# Substitutions in a nanobody against a DUF3791 domain-containing protein

The target was a DUF3791 domain-containing protein from Eggerthellaceae.

Target sequence: MSPRQSDIADMKCWLLRLAQRRWRMPAVRVAQLFSEAGVYDYVTELYDLLHLSSYERALDDIETYLTAKGYSLC

Starting nanobody, numbered sequentially along the chain: QVQLVESGGGLVQAGGSLRLSCTASGYISNILALAWYRQAPGKERELVAAIIGDRRPVYADSVKGRFTISRDNTKNTVSLQMDSLKPEDTAVYYCNAIALTVSGTPIRSFWGQGTQVTVSS

In silico complex, binder last:
Amino acid sequence: MSPRQSDIADMKCWLLRLAQRRWRMPAVRVAQLFSEAGVYDYVTELYDLLHLSSYERALDDIETYLTAKGYSLC
Amino acid sequence: QVQLVESGGGLVQAGGSLRLSCTASGYISNILALAWYRQAPGKERELVAAIIGDRRPVYADSVKGRFTISRDNTKNTVSLQMDSLKPEDTAVYYCNAIALTVSGTPIRSFWGQGTQVTVSS
């Protein structure tokens, strides 16, 4: 695993934990949502842009992406 | 089919200004991000500036305060205003769009052909 791939994986883990806290969802539900909605691919493709801001900001961007894909956050 | 068309490059003296423009066309469901990258000879392509969704822009440290990215959603156009240009800014500048197409499923990354910016001392 390259350093870039490792950094991307770290961001995915942090965003999962942050989403769990913000959305008050069990980790398994957040992981299922991320997988089904393509959030892991979103983080990979936008990594250059996302890592220049806070994880809170990155999660805001993910929420916008999820809404554009038709997902409801509760 | 998505197409990015860049314009505005050229030769300018140090301290001068240029404005780059990029228009995205084709079947696009949602633009997730618009960005400018640059690549100087013998160097890796680097991010210069980006807009994710409609949120405030992000910038590379090397260009903060000198470059301004803006987006016109009515024309799917992104611009890069480059002020106080330095010889180190010499590069090919590429427009990048990350989008959901009309199929709506896969995230796609699209690139322009690039426009040369040359800053002489």

All structures and binding effects described here were computed, not measured, and remain predictions.

## Round 1: I52L

The binder's Ile52, in CDR2, rested against Leu49 and Asp61 of the target. Predicted binding under I52L was impaired relative to the starting design. Leucine reached the same two residues, but the binder's Arg56 lost its backbone hydrogen bond to target Arg57. Moving the side-chain branch may have disturbed the loop.

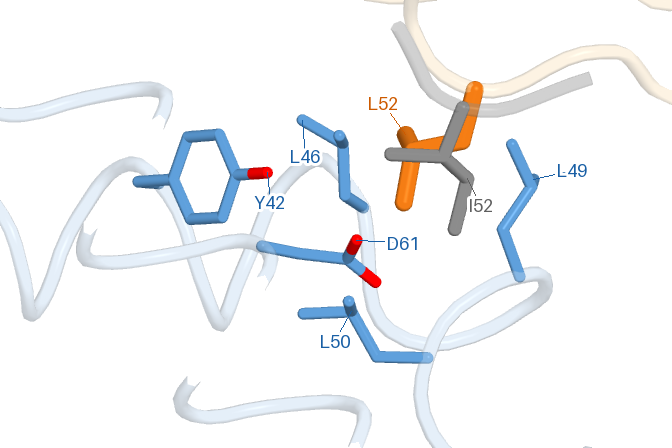
Close-up of I52L with the old side chain gray, the new one orange, and target Tyr42, Leu46, Leu49, Leu50 and Asp61 blue. These views use one predicted model apiece and draw its polar contacts as dashes; the discussion ignores those that don't recur across predictions.

## Round 2: A33L

The binder's Ala33, in CDR1, only grazed target Leu46 and Leu49. A33L was predicted to reduce binding sharply. No reliable bound arrangement emerged. Although leucine suited these hydrophobic neighbors chemically, there was probably too little room for it.

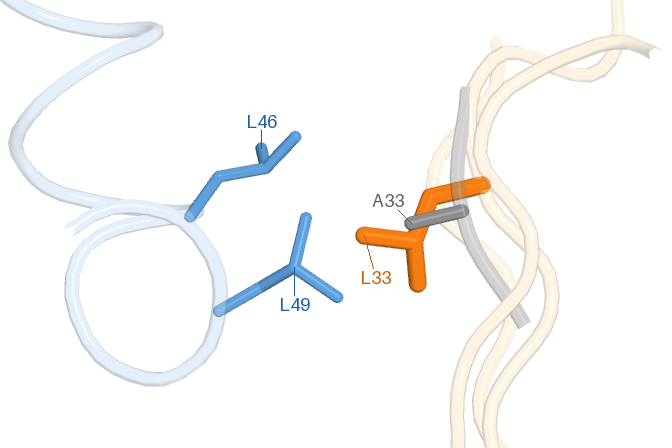
Close-up of A33L with target Leu46 and Leu49.

## Round 3: A33W

Tryptophan replaced the same alanine at the edge of target Leu46 and Leu49. Against the running best, still the starting design, A33W was predicted to make a far poorer binder. The variant could not be placed with confidence, plausibly because the rigid indole ring obstructed close approach.

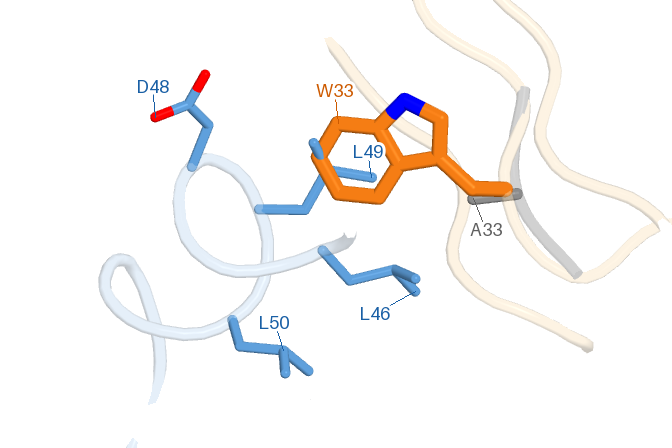
Close-up of A33W laid onto the earlier design's pose, with target Leu46, Asp48, Leu49 and Leu50.

## Round 4: L32D, I98V and S109F

In CDR1, the binder's Leu32 lay against target Tyr42 and Tyr65. In CDR3, Ile98 met target Glu45 and Leu46, while Ser109 brushed Glu45. The computed outcome for L32D, I98V and S109F together was a large loss, with no dependable model of the complex. Burying aspartate between tyrosines could have been costly, but the three effects could not be separated.

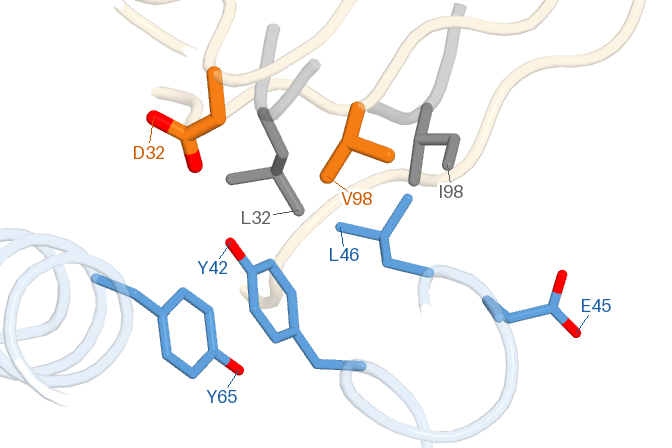
Close-up of I98V and L32D with target Tyr42, Glu45, Leu46 and Tyr65.

## Round 5: I107Y

The binder's Ile107, in CDR3, nestled against target Tyr42, Glu45 and Tyr65. Following I107Y, the complex was predicted to be much less stable. Its geometry was uncertain, but a long, flat ring may not have fitted the space that held a compact aliphatic group.

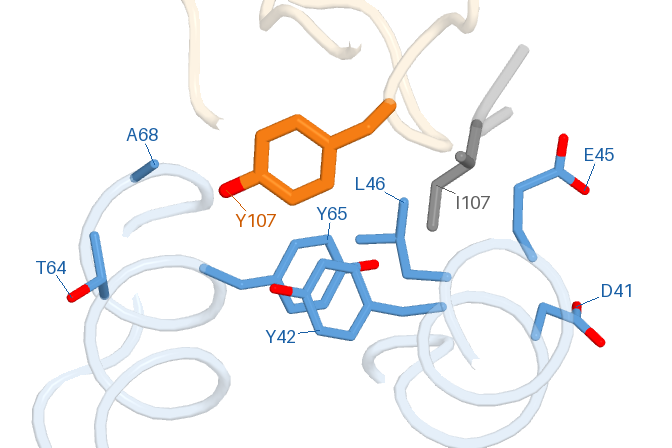
Close-up of I107Y with target Asp41, Tyr42, Glu45, Leu46, Thr64, Tyr65 and Ala68.

## Round 6: A33E

Glutamate replaced the binder's Ala33, which lightly touched target Leu46 and Leu49. Modelled binding under A33E was severely impaired, and no convincing docked structure resulted. Charge beside leucines was probably unfavorable, but the feature shared with leucine and tryptophan was greater size.

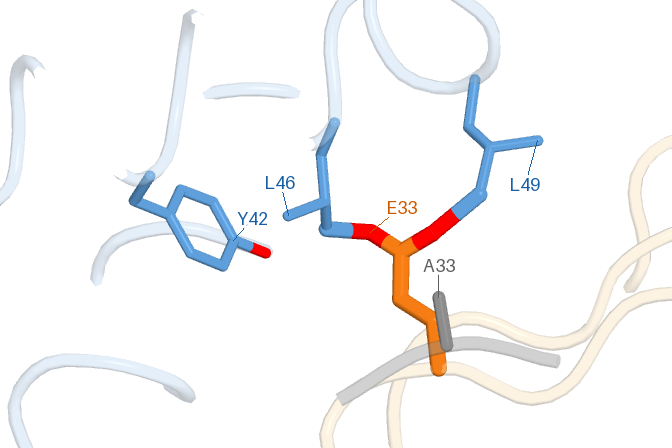
Close-up of A33E with target Tyr42, Leu46 and Leu49.

## Round 7: I52G

I52G removed the binder side chain that contacted target Leu49 and Asp61. The prediction was reduced binding. Glycine scarcely reached Leu49, and the binder's Leu47 shifted from Leu49 to target Asp48. The binder's Asp54 gained a salt bridge to target Arg57 but also approached the like-charged Asp61. The new pairing apparently did not repay the lost hydrophobic contact.

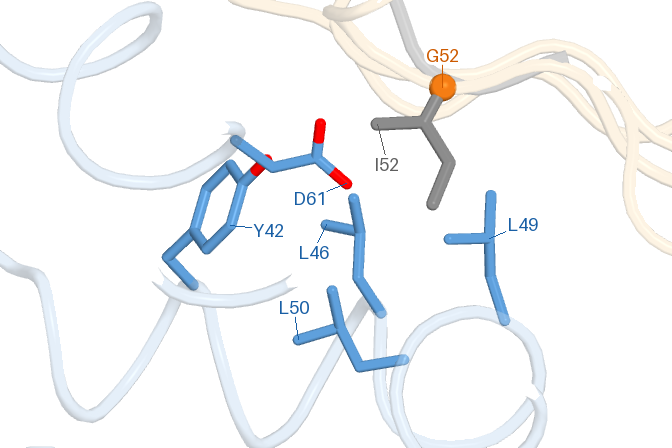
Close-up of I52G with target Tyr42, Leu46, Leu49, Leu50 and Asp61.

## Round 8: P106T

The binder's Pro106, in CDR3, had no persistent contact with the target. Against the running best, P106T was predicted to give a better binder, and it was carried forward. Threonine also stayed clear of the target, but the binder's Gly104 gained a backbone hydrogen bond to target Lys69. Releasing proline's constraint may have let the loop settle differently.

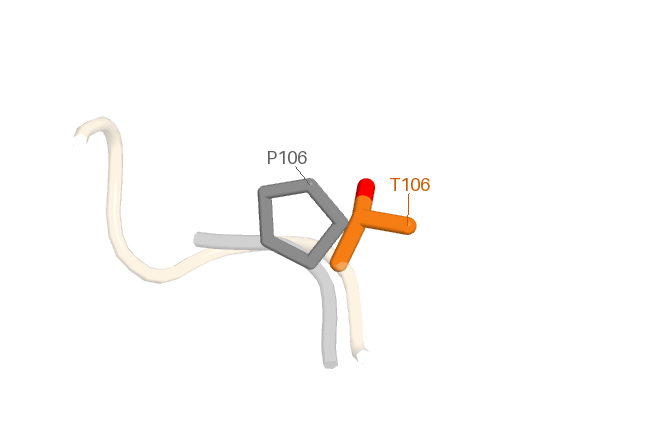
Close-up of P106T, with no target residue near enough to be drawn.

## Round 9: A33L

A33L was applied to the design carrying Thr106, where the binder's Ala33 still skimmed target Leu46 and Leu49. The predicted outcome relative to the running best was a large loss. Again no trustworthy complex emerged, suggesting that the CDR3 change had not relieved crowding here.

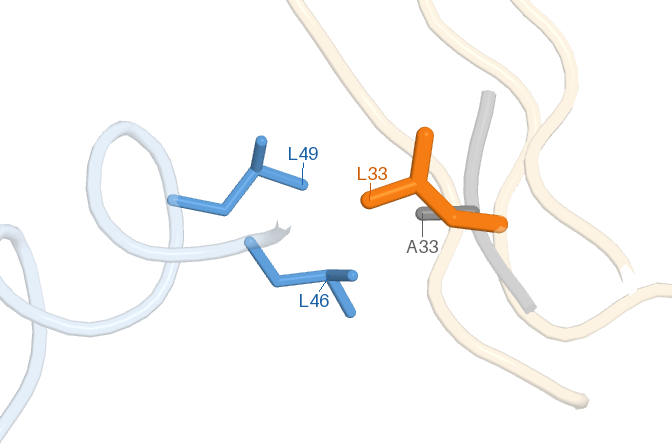
Close-up of A33L with target Leu46 and Leu49.

## Round 10: L100Y

The binder's Leu100, in CDR3, leaned on target Lys69. Following L100Y, the modelled complex was about equally stable, and leucine was retained. Tyrosine contacted target Tyr65 and hydrogen-bonded to both Tyr65 and Lys69. The binder's Arg55 and Ile98 also gained packing with target Asp61 and Leu49, respectively. However, the bond from Gly104 to Lys69 disappeared, possibly offsetting these additions.

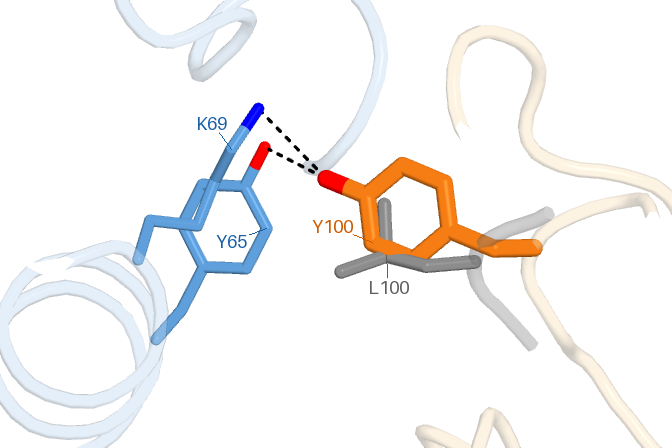
Close-up of L100Y with target Tyr65 and Lys69.

## Round 11: I52K

Lysine replaced the binder's Ile52 against target Leu49 and Asp61. Predicted binding under I52K was impaired. Lysine kept both contacts and formed a salt bridge with Asp61, but brought its positive charge near target Arg57. Repulsion may have contributed, although the losses with leucine and glycine suggested that isoleucine's shape also mattered.

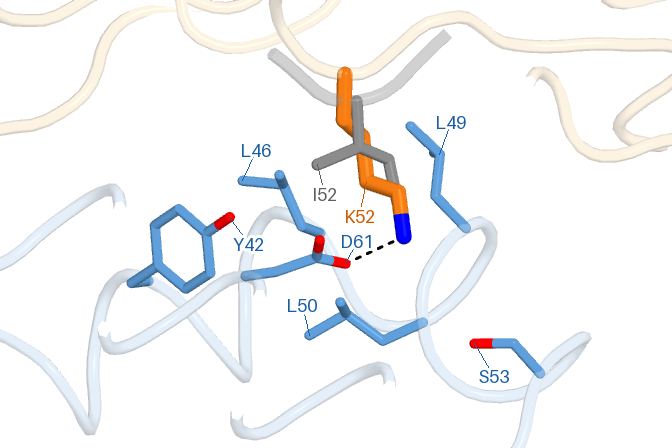
Close-up of I52K with target Tyr42, Leu46, Leu49, Leu50, Ser53 and Asp61.

## Round 12: L100M

L100M altered the binder side chain lying along target Lys69. It was predicted to do little to binding and was not kept. Methionine preserved that contact, while the Gly104 hydrogen bond was lost. The position appeared tolerant of different large, uncharged residues, and that bond alone did not seem decisive.

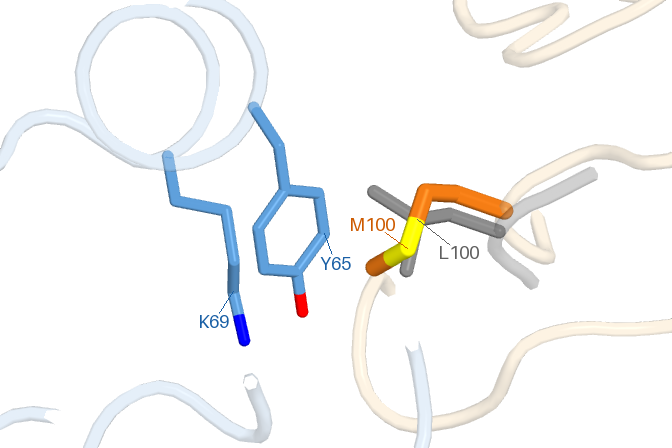
Close-up of L100M with target Tyr65 and Lys69.

## Round 13: R56K

The binder's Arg56, in CDR2, made a backbone hydrogen bond to target Arg57. Against the running best, R56K left predicted binding essentially unchanged, so arginine stayed. Lysine conserved both the positive charge and the bond, which probably did not depend on the side chain's tip.

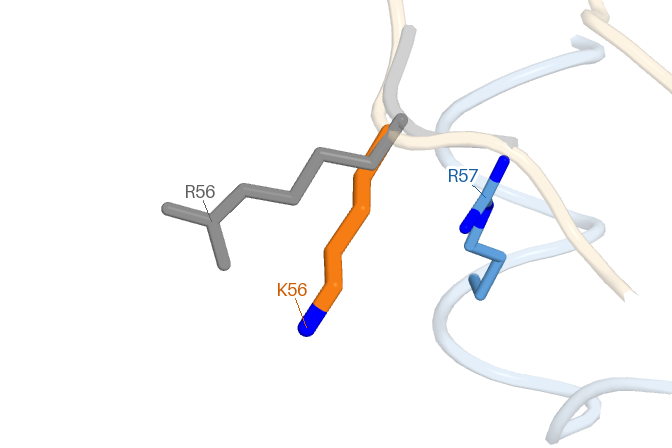
Close-up of R56K with target Arg57.

## Round 14: I98R

In the running best, the binder's Ile98 sat against target Leu46. The computed outcome for I98R was a gain, and the substitution was adopted. Arginine contacted target Leu46 and Leu49, hydrogen-bonded to the Glu45 backbone and formed a salt bridge with Asp48. Its aliphatic stem and charged tip likely suited this patch of leucines bordered by acidic residues.

Other contacts shifted too. The binder's Arg56 traded its backbone bond to target Arg57 for a hydrogen bond to Ser53 and packing against Arg57 and Asp61. The binder's Arg55 lost its salt bridge to Asp61, and Leu47 lost contact with target Leu52.

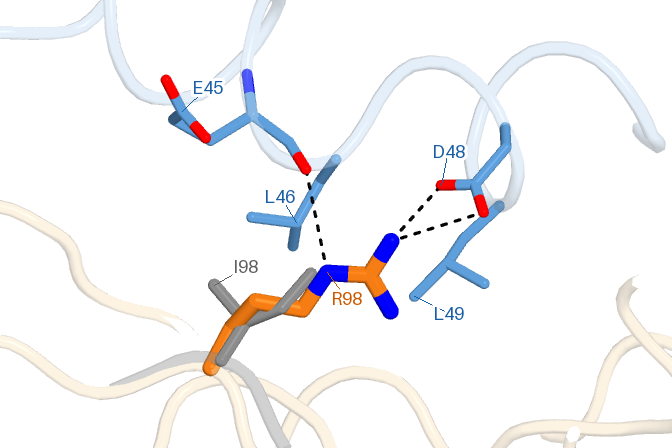
Close-up of I98R with target Glu45, Leu46, Asp48 and Leu49.

## Round 15: D54E, R56H and S103D

The binder's Asp54 in CDR2 and Ser103 in CDR3 had no lasting target contacts. Its Arg56 hydrogen-bonded to target Ser53 and lay against Asp61 and Arg57, forming a salt bridge with the former while sharing the latter's charge. Following D54E, R56H and S103D, the complex was predicted to be more stable, and all three were carried forward.

His56 gave up the Ser53 bond and the salt bridge, but kept the packing and hydrogen-bonded to Asp61. The binder's Ile52 additionally reached target Leu50, while Glu54 and Asp103 remained unengaged. A largely neutral histidine may have eased repulsion from Arg57, although no variant isolated its contribution.

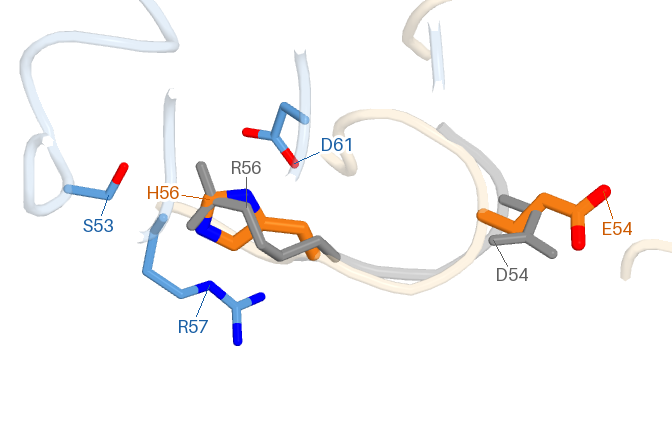
Close-up of R56H and D54E with target Ser53, Arg57 and Asp61.

## Round 16: G104P

The binder's Gly104, in CDR3, hydrogen-bonded through its backbone to target Lys69. Predicted binding under G104P was preserved, and glycine remained in the running best. Proline kept the bond, presumably through its carbonyl oxygen, suggesting that the loop could accept a stiffer residue here.

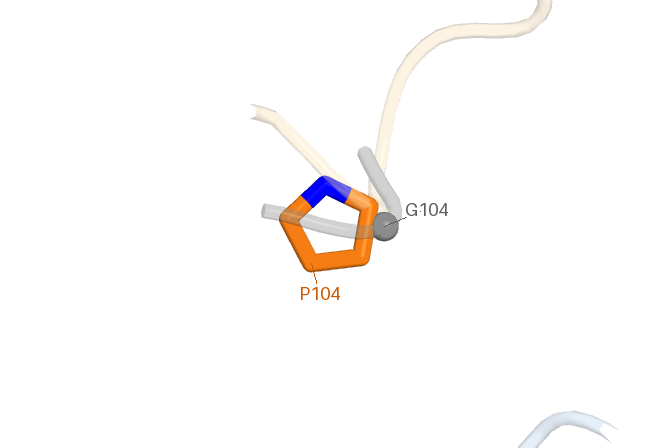
Close-up of G104P, with no target residue drawn.

## Round 17: L32M, I52Q and R55N

The binder's Leu32 contacted target Tyr42 and Tyr65, Ile52 contacted Leu49, Leu50 and Asp61, and Arg55 in CDR2 just reached Arg57. Together, L32M, I52Q and R55N were predicted to reduce binding greatly.

Met32 and Asn55 reproduced the earlier contacts, but Gln52 held only Leu49. The binder's Val58 also lost Leu49, and Arg98 lost its hydrogen bond to the Glu45 backbone. Glutamine was a plausible cause, given the other results at position 52, but was not tested alone.

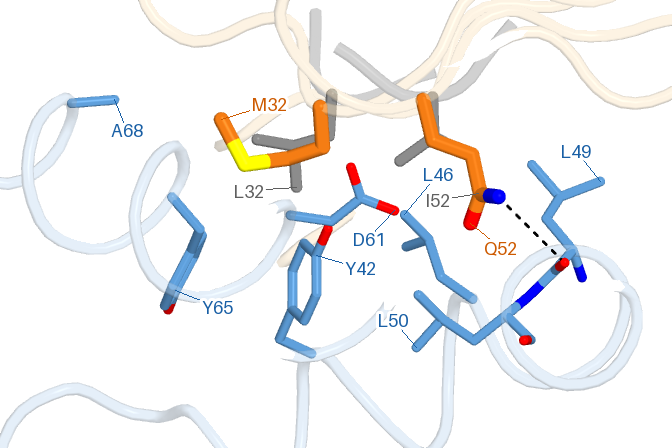
Close-up of I52Q and L32M with target Tyr42, Leu46, Leu49, Leu50, Asp61, Tyr65 and Ala68.

## Round 18: T101S

The binder's Thr101, in CDR3, made no consistent contact with the target. Against the running best, T101S was predicted to leave binding about the same, and it was not adopted. Serine was likewise unengaged, so the missing methyl group probably mattered little.

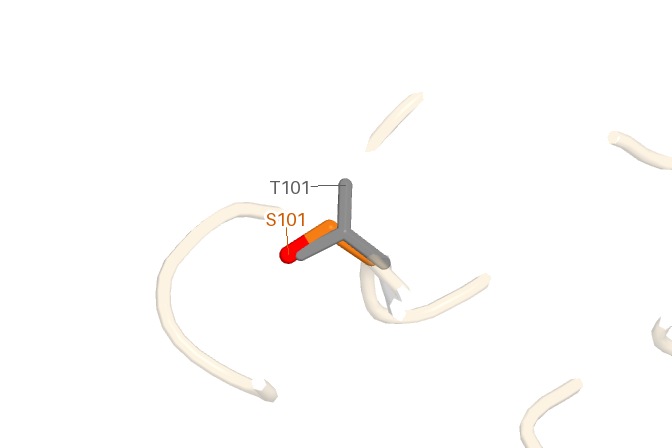
Close-up of T101S, with no target residue near enough to be drawn.

## Final design and the preferences of the target

The best design came from round 15 and carried D54E, R56H, I98R, S103D and P106T. It was predicted to bind far better than the starting nanobody, with a confidently modelled interface.

Final sequence: QVQLVESGGGLVQAGGSLRLSCTASGYISNILALAWYRQAPGKERELVAAIIGERHPVYADSVKGRFTISRDNTKNTVSLQMDSLKPEDTAVYYCNARALTVDGTTIRSFWGQGTQVTVSS

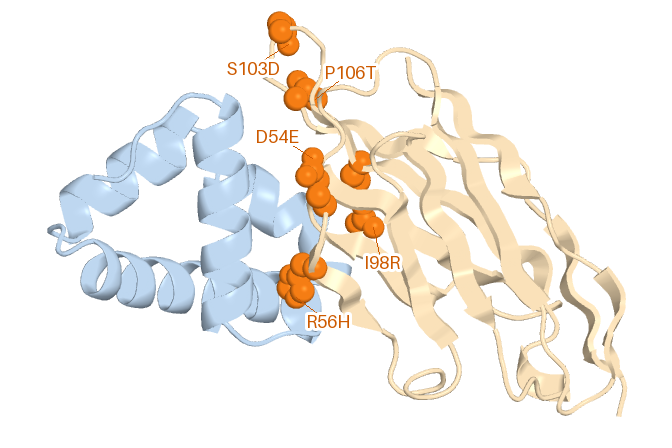
The whole final complex, with the target pale blue, the binder pale orange, and side chains that differ from the start as orange spheres.

The predictions favored hydrophobic coverage of this largely helical surface. The binder's Ala50, Ile52, Val58 and framework Leu47 surrounded target Leu49, with isoleucine preferred over every alternative tried at position 52. The binder's Leu32 and Ile107 covered target Tyr42, and Leu32 and Leu100 covered Tyr65. Position 100 also accepted tyrosine or methionine.

Among polar contacts, the predictions favored arginine at binder position 98, spanning target Leu46 and Leu49 and pairing with Asp48, which also hydrogen-bonded to framework Tyr37. Histidine at position 56 suited target Arg57 and Asp61, though it was tested only in combination. Threonine was preferred to proline at position 106, apparently through an effect on the loop approaching target Lys69.

The predictions argued against enlarging Ala33, replacing Ile52 or putting tyrosine at position 107. An added salt bridge or hydrogen bond did not by itself ensure better predicted binding, and the favored designs kept the close hydrophobic fit.